Design review of a minibinder against bacterial ribosomal protein uL22

The target is the bacterial large ribosomal subunit protein uL22, here as a chain that may be one domain of it: MEAKAILKQVGIPATKMRQLIDLVRGKPVEEALTILRFSPRPVARDVEKTLRSAISNGINQDEENPVDAEDLYVKAIYADEGRDLKRIRPRARGSADRIRKRHCHLTVVVSDQVN
The binder is an 81-residue minibinder, which began as: SEEEEYEEELEELREDVKEMKEETKKAESVTLTNIEQQGDKVMLTFNAKMKDENGKPETIIFTRNGLTEELAIEYVKLLFQ

Modelled complex:
């Protein structure tokens, strides 16, 4: 069994997201949730919610034979570069703000099977 | 101006929706399943019924956060039109 959840267009660079998600890759979901809950990074809340969505997705796939959360682990977790936010706004003083706000997409996959 | 700022936000939103439509274009269905308030922003959650590389059915959950209520409403309208 595999279950996937994707968080689109997170407002941090993919490289920064990878620093956090590398800590939970391959971990049982209970351990991963603990790591994320106690992370001081604000984005950890978003990663935690996405992981919980993947867990809920996995638990709900088969109503007759539901998988226990204790049997789930983070099989894959990765960030892809998203679309950058490019703002060019005329200001009253004639300057233009060229701020490139980087974004990423987060993918979380949980599974109960090692292979 | 506020109108120019809103129009820029709408244009970015249209690009977000275009990307979501492209990623889910082969989905059997896409359903809005949750709207969660997070301060002044909302988080949208969608279930997409898709098929993997082997043709096996799978459900993928997509989440988009950080939108104002107005932009979230527009996101949903554009996605499902």
């Amino acid at each position: 069994m595999e279950a996937k959840a994707i968080l689109k267009q997170v407002g941090i660079p993919a490289t920064k997201m990878r620093q956090l998600i590398d800590l939970v890759r391959g971990k049982p979901v209970e351990e991963a949730l603990t790591i994320l809950r106690f992370s001081p990074r604000p984005v950890a809340r978003d990663v935690e919610k996405t992981l919980r969505s993947a867990i809920s997705n996995g638990i709900n796939q088969d109503e007759e034979n539901p998988v226990d959360a204790e049997d789930l682990y983070v099989k894959a977790i990765y960030a892809d570069e998203g679309r950058d936010l490019k703002r060019i706004r005329p200001r009253a003083r004639g300057s233009a703000d060229r701020i490139r706000k980087r974004h990423c997409h987060l993918t979380v996959v949980v599974s109960d099977q090692v292979n | 101006s506020e109108e120019e700022e809103y129009e820029e936000e709408l244009e970015e939103l249209r690009e977000d929706v275009k990307e979501m439509k492209e990623e889910t274009k082969k989905a059997e269905s896409v359903t809005l399943t949750n709207i969660e308030q997070q301060g002044d922003k909302v988080m949208l959650t969608f279930n997409a019924k898709m098929k993997d590389e082997n043709g096996k059915p799978e459900t993928i959950i997509f989440t988009r956060n950080g939108l104002t209520e107005e932009l979230a409403i527009e996101y949903v309208k554009l996605l499902f039109q």

Structures and verdicts alike were computed: each call on binding rests on a model's prediction about the interface, and nothing was measured.

The site has two parts. The first is a target strand, Lys4 to Gln9, flanked by helix residues Asp46, Lys49, Thr50, Ser53 and Asn57. The binder's third strand ran along it: Ile61 and Thr63 made backbone hydrogen bonds with target Lys4, Ile6 and Lys8, while the side chains of Ile60 and Phe62 lay against Lys4, Ile6 and Lys8. The second part is basic, with target Arg83, Arg87 and Arg89 near Leu85. The binder's first helix faced it with acids: Glu8, Glu12, Asp16 and Glu19 all formed salt bridges there. Off to the sides, binder Glu23 paired with target Lys8, and binder Glu36 and Met43 met target Lys49.

Trial 1 was the swap glutamate 23 to tyrosine, on the binder's first helix. The glutamate had held a salt bridge with target Lys8. One would expect the Tyr23 variant, compared with the best design so far, to bind the target about as tightly, and the starting design stayed in place. The tyrosine found no lasting contact, and binder Glu12 lost its salt bridge with target Arg83. Probably the Lys8 charge pair contributed little at this edge.

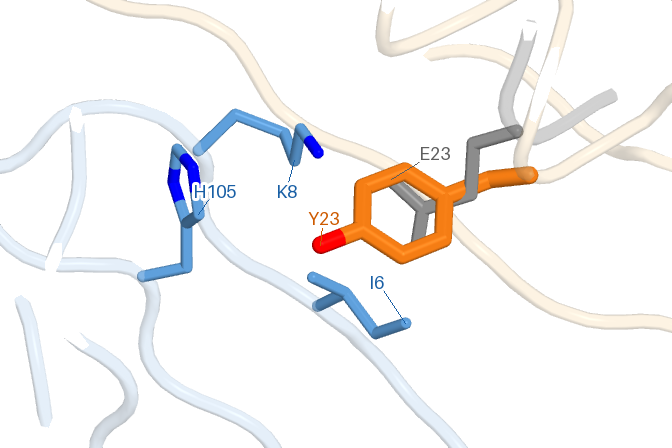
Glutamate 23 to tyrosine, with target Ile6, Lys8 and His105; the old side chain is gray, the new one orange and the target's residues blue. Throughout, dashed lines are the polar contacts of just the one model drawn; some don't hold up in repeat predictions, and the text doesn't count them.

Trial 2 was the swap isoleucine 60 to tryptophan, on the binder's third strand. The isoleucine had rested on target Lys4 and Ile6. The grip of the Trp60 variant on the target was predicted to loosen, so the swap was dropped. Tryptophan still touched both residues, but binder Glu36 and Met43 lost their contacts with target Lys49. The larger ring system may have been too bulky for its surroundings.

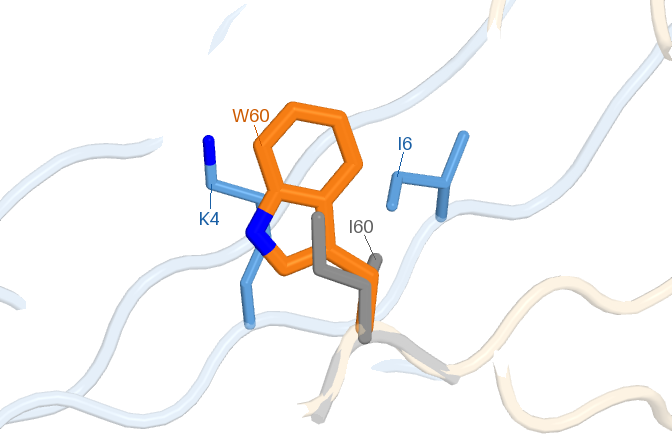
Isoleucine 60 to tryptophan, with target Lys4 and Ile6.

Trial 3 was the swap phenylalanine 62 to alanine, on the same strand. The phenylalanine had covered target Ile6 and Lys8. The predicted effect on affinity was a large reduction, and the starting design was kept. The alanine could not be placed with confidence against the target. It is much smaller, and the likely cost was the nonpolar contact that the ring had supplied.

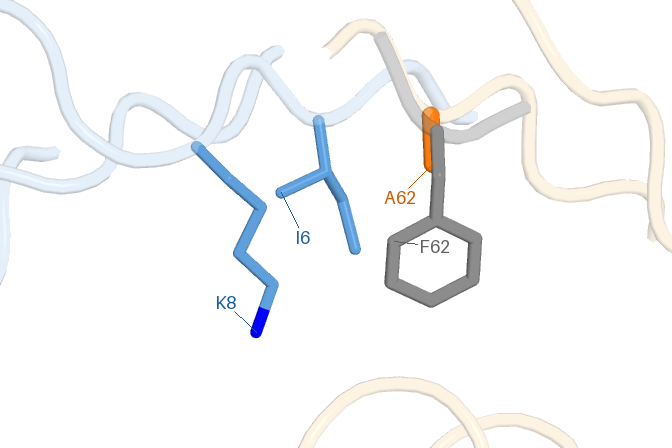
Phenylalanine 62 to alanine, with target Ile6 and Lys8.

Trial 4 was the swap isoleucine 61 to leucine. The isoleucine had made backbone hydrogen bonds with target Lys4 and Ile6, and its side chain had touched Ala5, Ser53 and Asn57. The Leu61 variant was modelled as binding about as tightly as the best design so far, and was not carried forward. Leucine kept every one of those contacts, although binder Glu12 again lost its salt bridge with target Arg83. The two side chains are alike in size and polarity, which probably explains the tie.

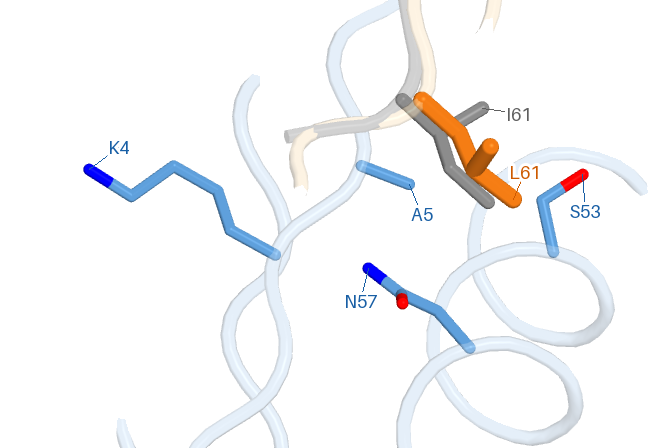
Isoleucine 61 to leucine, with target Lys4, Ala5, Ser53 and Asn57.

Trial 5 was the swap isoleucine 61 to valine, at the same position and with the same starting contacts. One would expect the Val61 variant to bind the target much more tightly than the best design so far, and it took that place. The backbone hydrogen bonds with target Lys4 and Ile6 remained, as did the contacts with Ala5 and Asn57, while the one with Ser53 was lost. The contacts alone do not explain so large a gain; a slightly smaller side chain may simply fit better here.

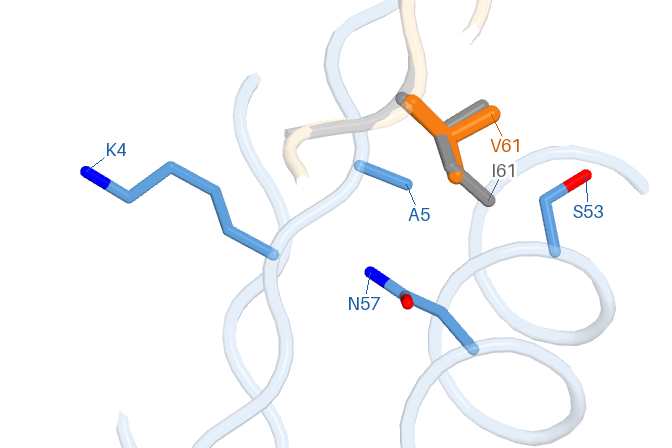
Isoleucine 61 to valine, with target Lys4, Ala5, Ser53 and Asn57.

Trial 6, built on the Val61 design, was the swap phenylalanine 62 to leucine. The phenylalanine still lay against target Ile6 and Lys8. The grip of the Leu62 variant was predicted to loosen greatly, and the swap was rejected. Leucine kept Ile6 but lost Lys8. It is nonpolar too, so the position seems to need the size or aromatic character of phenylalanine as well.

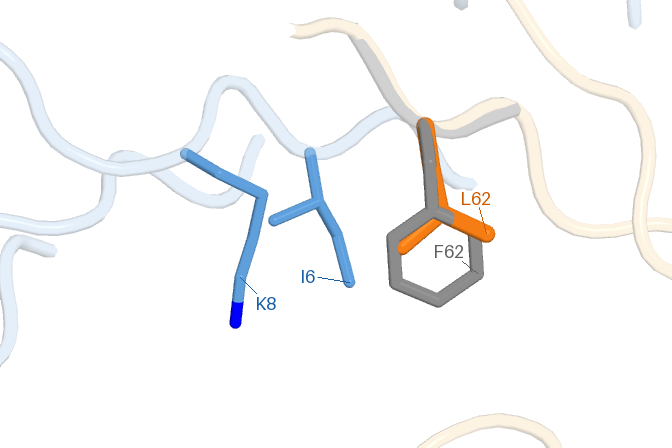
Phenylalanine 62 to leucine, with target Ile6 and Lys8.

Trial 7 was the swap aspartate 16 to phenylalanine, on the binder's first helix. The aspartate had formed a salt bridge with target Arg83. The predicted effect on affinity was again a large reduction, and the Val61 design stayed the best. The phenylalanine had no reliable placement at the interface. It carries no charge to pair with the arginine, which is the likeliest cause.

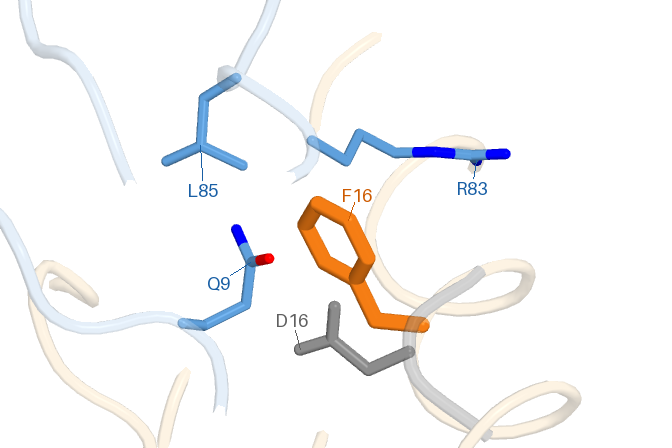
Aspartate 16 to phenylalanine, with target Gln9, Arg83 and Leu85.

Trial 8 was the swap aspartate 16 to serine, which tried a small polar side chain in place of the same salt bridge. The Ser16 variant was modelled as binding far less tightly than the best design so far, and it went no further. Serine made no durable contact with the target, and the hydrogen bond from the backbone of binder Glu12 to target Arg83 was lost too. Polarity without a negative charge was apparently not enough.

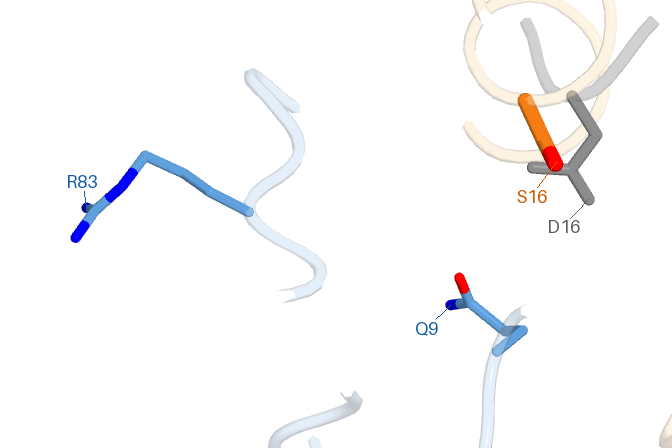
Aspartate 16 to serine, with target Gln9 and Arg83.

Trial 9 was the swap phenylalanine 62 to glutamate, which put an acid where the ring had met target Ile6 and Lys8. One would expect the Glu62 variant to bind the target much more weakly than the best design so far, and it was set aside. The model gave the glutamate no dependable position. A charge beside nonpolar Ile6 is a likely penalty, and the nearby lysine evidently did not make up for it.

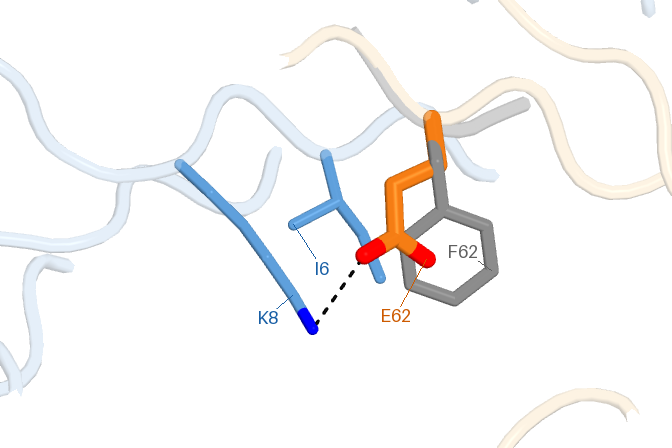
Phenylalanine 62 to glutamate, with target Ile6 and Lys8.

Trial 10 was the swap glutamate 12 to arginine, on the first helix. In the Val61 design, this glutamate made a backbone hydrogen bond to target Arg83 and touched Leu85. The grip of the Arg12 variant was predicted to loosen greatly, and the swap was not kept. Arginine still touched Leu85, but the hydrogen bond was gone. A positive charge facing a basic patch probably caused repulsion.

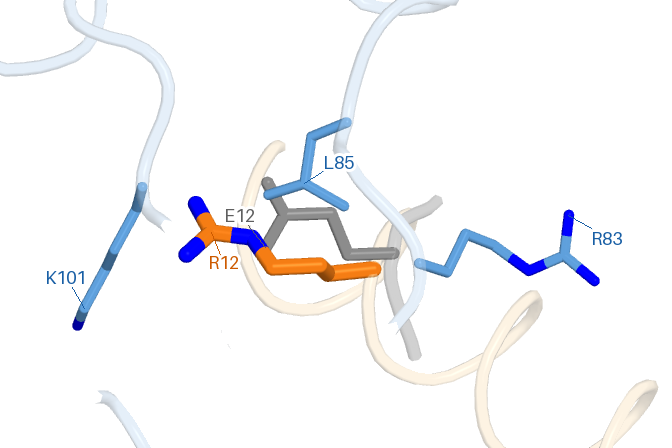
Glutamate 12 to arginine, with target Arg83, Leu85 and Lys101.

Trial 11 was the swap threonine 63 to leucine, on the third strand. The threonine had made backbone hydrogen bonds with target Ile6 and Lys8, and its side chain had touched Leu7. The predicted effect was a plain gain in affinity, and the design with Val61 and Leu63 became the best so far. The backbone bonds held, and leucine touched Ser53 as well as Leu7. Binder Glu36 and Asn65 also gained contacts, with target Lys49 and Leu7. A larger, nonpolar side chain probably suits Leu7 better.

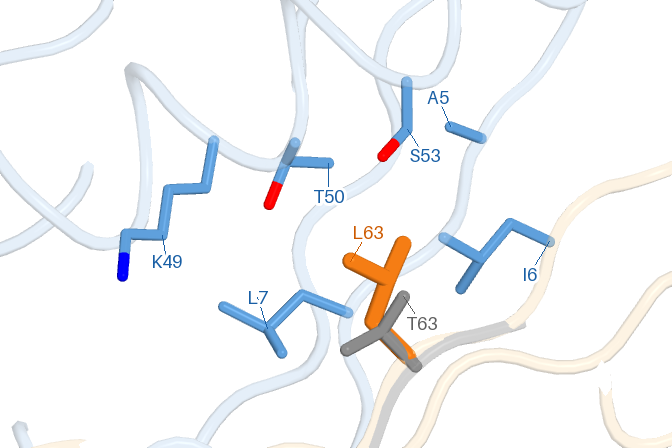
Threonine 63 to leucine, with target Ala5, Ile6, Leu7, Lys49, Thr50 and Ser53.

Trial 12 was the swap leucine 63 to tryptophan, at the position just changed. The leucine had its backbone bonds with target Ile6 and Lys8 and its contacts with Leu7 and Ser53. The Trp63 variant was modelled as binding far less tightly than the best design so far, and was discarded. Tryptophan touched Leu7 and Asp46, but the backbone bonds were lost, along with binder Glu5's salt bridge to target Arg87 and the contacts of Glu36 and Met43 with Lys49. Its bulk probably disturbed the strand pairing.

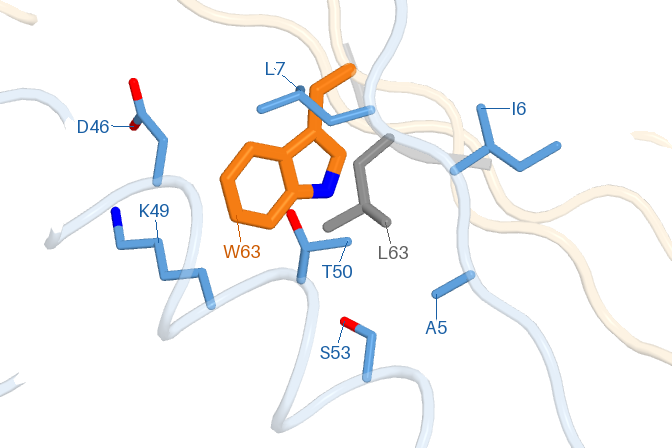
Leucine 63 to tryptophan, with target Ala5, Ile6, Leu7, Asp46, Lys49, Thr50 and Ser53.

Trial 13 was the swap isoleucine 60 to leucine. The isoleucine rested on target Lys4 and Ile6. One would expect the Leu60 variant to bind the target more weakly than the best design so far, which was left unchanged. Leucine kept Lys4 but lost Ile6, and binder Glu5 lost its salt bridge with target Arg87. Since the two side chains match in size and polarity, shape is the likely difference.

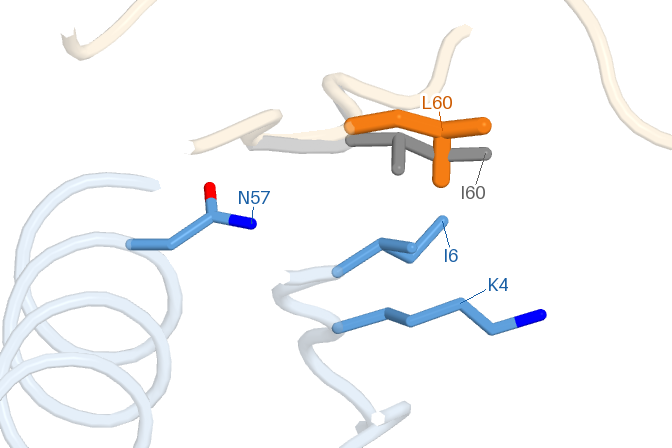
Isoleucine 60 to leucine, with target Lys4, Ile6 and Asn57.

Trial 14 was the swap glutamate 23 to asparagine, revisiting the salt bridge with target Lys8. The grip of the Asn23 variant was predicted neither to tighten nor to loosen noticeably, and the glutamate was retained. Asparagine replaced the salt bridge with a hydrogen bond to Lys8. As with tyrosine here, losing the charge appeared to cost little.

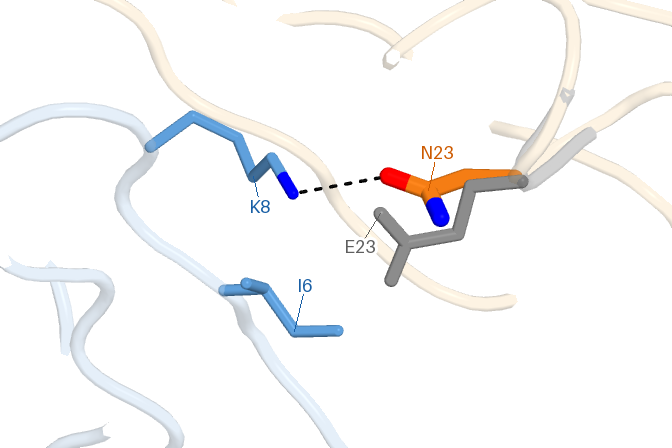
Glutamate 23 to asparagine, with target Ile6 and Lys8.

Trial 15 was the swap leucine 63 to tyrosine, a second aromatic in place of the leucine that touched Leu7 and Ser53. The predicted effect on affinity was a large reduction, and leucine stayed. Tyrosine kept the backbone bonds and even added contacts with target Lys49 and Thr50 and a hydrogen bond to Ser53. Yet binder Val61 lost its backbone bond with Lys4 and its contact with Asn57. The larger side chain may have gained its contacts at its neighbour's expense.

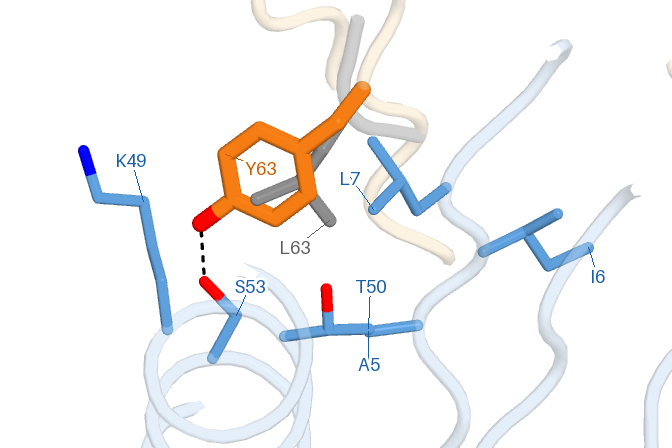
Leucine 63 to tyrosine, with target Ala5, Ile6, Leu7, Lys49, Thr50 and Ser53.

Trial 16 was the swap glutamate 36 to tyrosine, on the binder's first strand. The glutamate both touched target Lys49 and formed a salt bridge with it. The Tyr36 variant was modelled as binding about as tightly as the best design so far, and was not adopted. Tyrosine still lay against Lys49 without the salt bridge, and binder Leu63 gained a contact with Thr50. The ring's contact may have offset the lost charge pair.

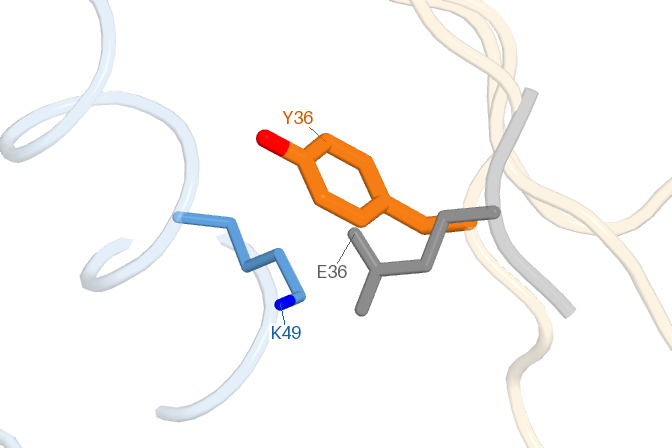
Glutamate 36 to tyrosine, with target Lys49.

The best design overall was therefore the one from trial 11, with valine 61 and leucine 63, and it was predicted to bind far more tightly than the starting design: SEEEEYEEELEELREDVKEMKEETKKAESVTLTNIEQQGDKVMLTFNAKMKDENGKPETIVFLRNGLTEELAIEYVKLLFQ

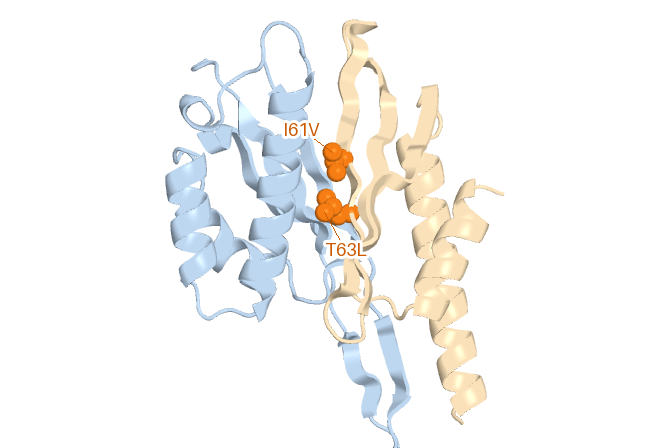
The whole final complex, with the target pale blue, the binder pale orange and the side chains that differ from the start shown as orange spheres.

For this target, the predictions favor a binder strand paired with Lys4 to Lys8 and an acidic helix facing Arg83. On the strand, position 62 wanted phenylalanine: alanine, leucine and glutamate were all predicted to be far worse. Position 61 favored valine, with isoleucine and leucine about equal behind it. Position 63 favored leucine over threonine, while tryptophan and tyrosine cost a great deal, so a mid-sized nonpolar side chain is the safer choice there. Position 60 favored isoleucine over both leucine and tryptophan. On the helix, position 16 wanted aspartate, since neither phenylalanine nor serine could replace it, and position 12 should not carry a positive charge, though arginine was the only swap tried there. Positions 23 and 36 tolerated the loss of their acids, which makes them freer places to change. The acids at 5, 15 and 19 also met the arginines in the final model, but they were never varied, so their worth remains open.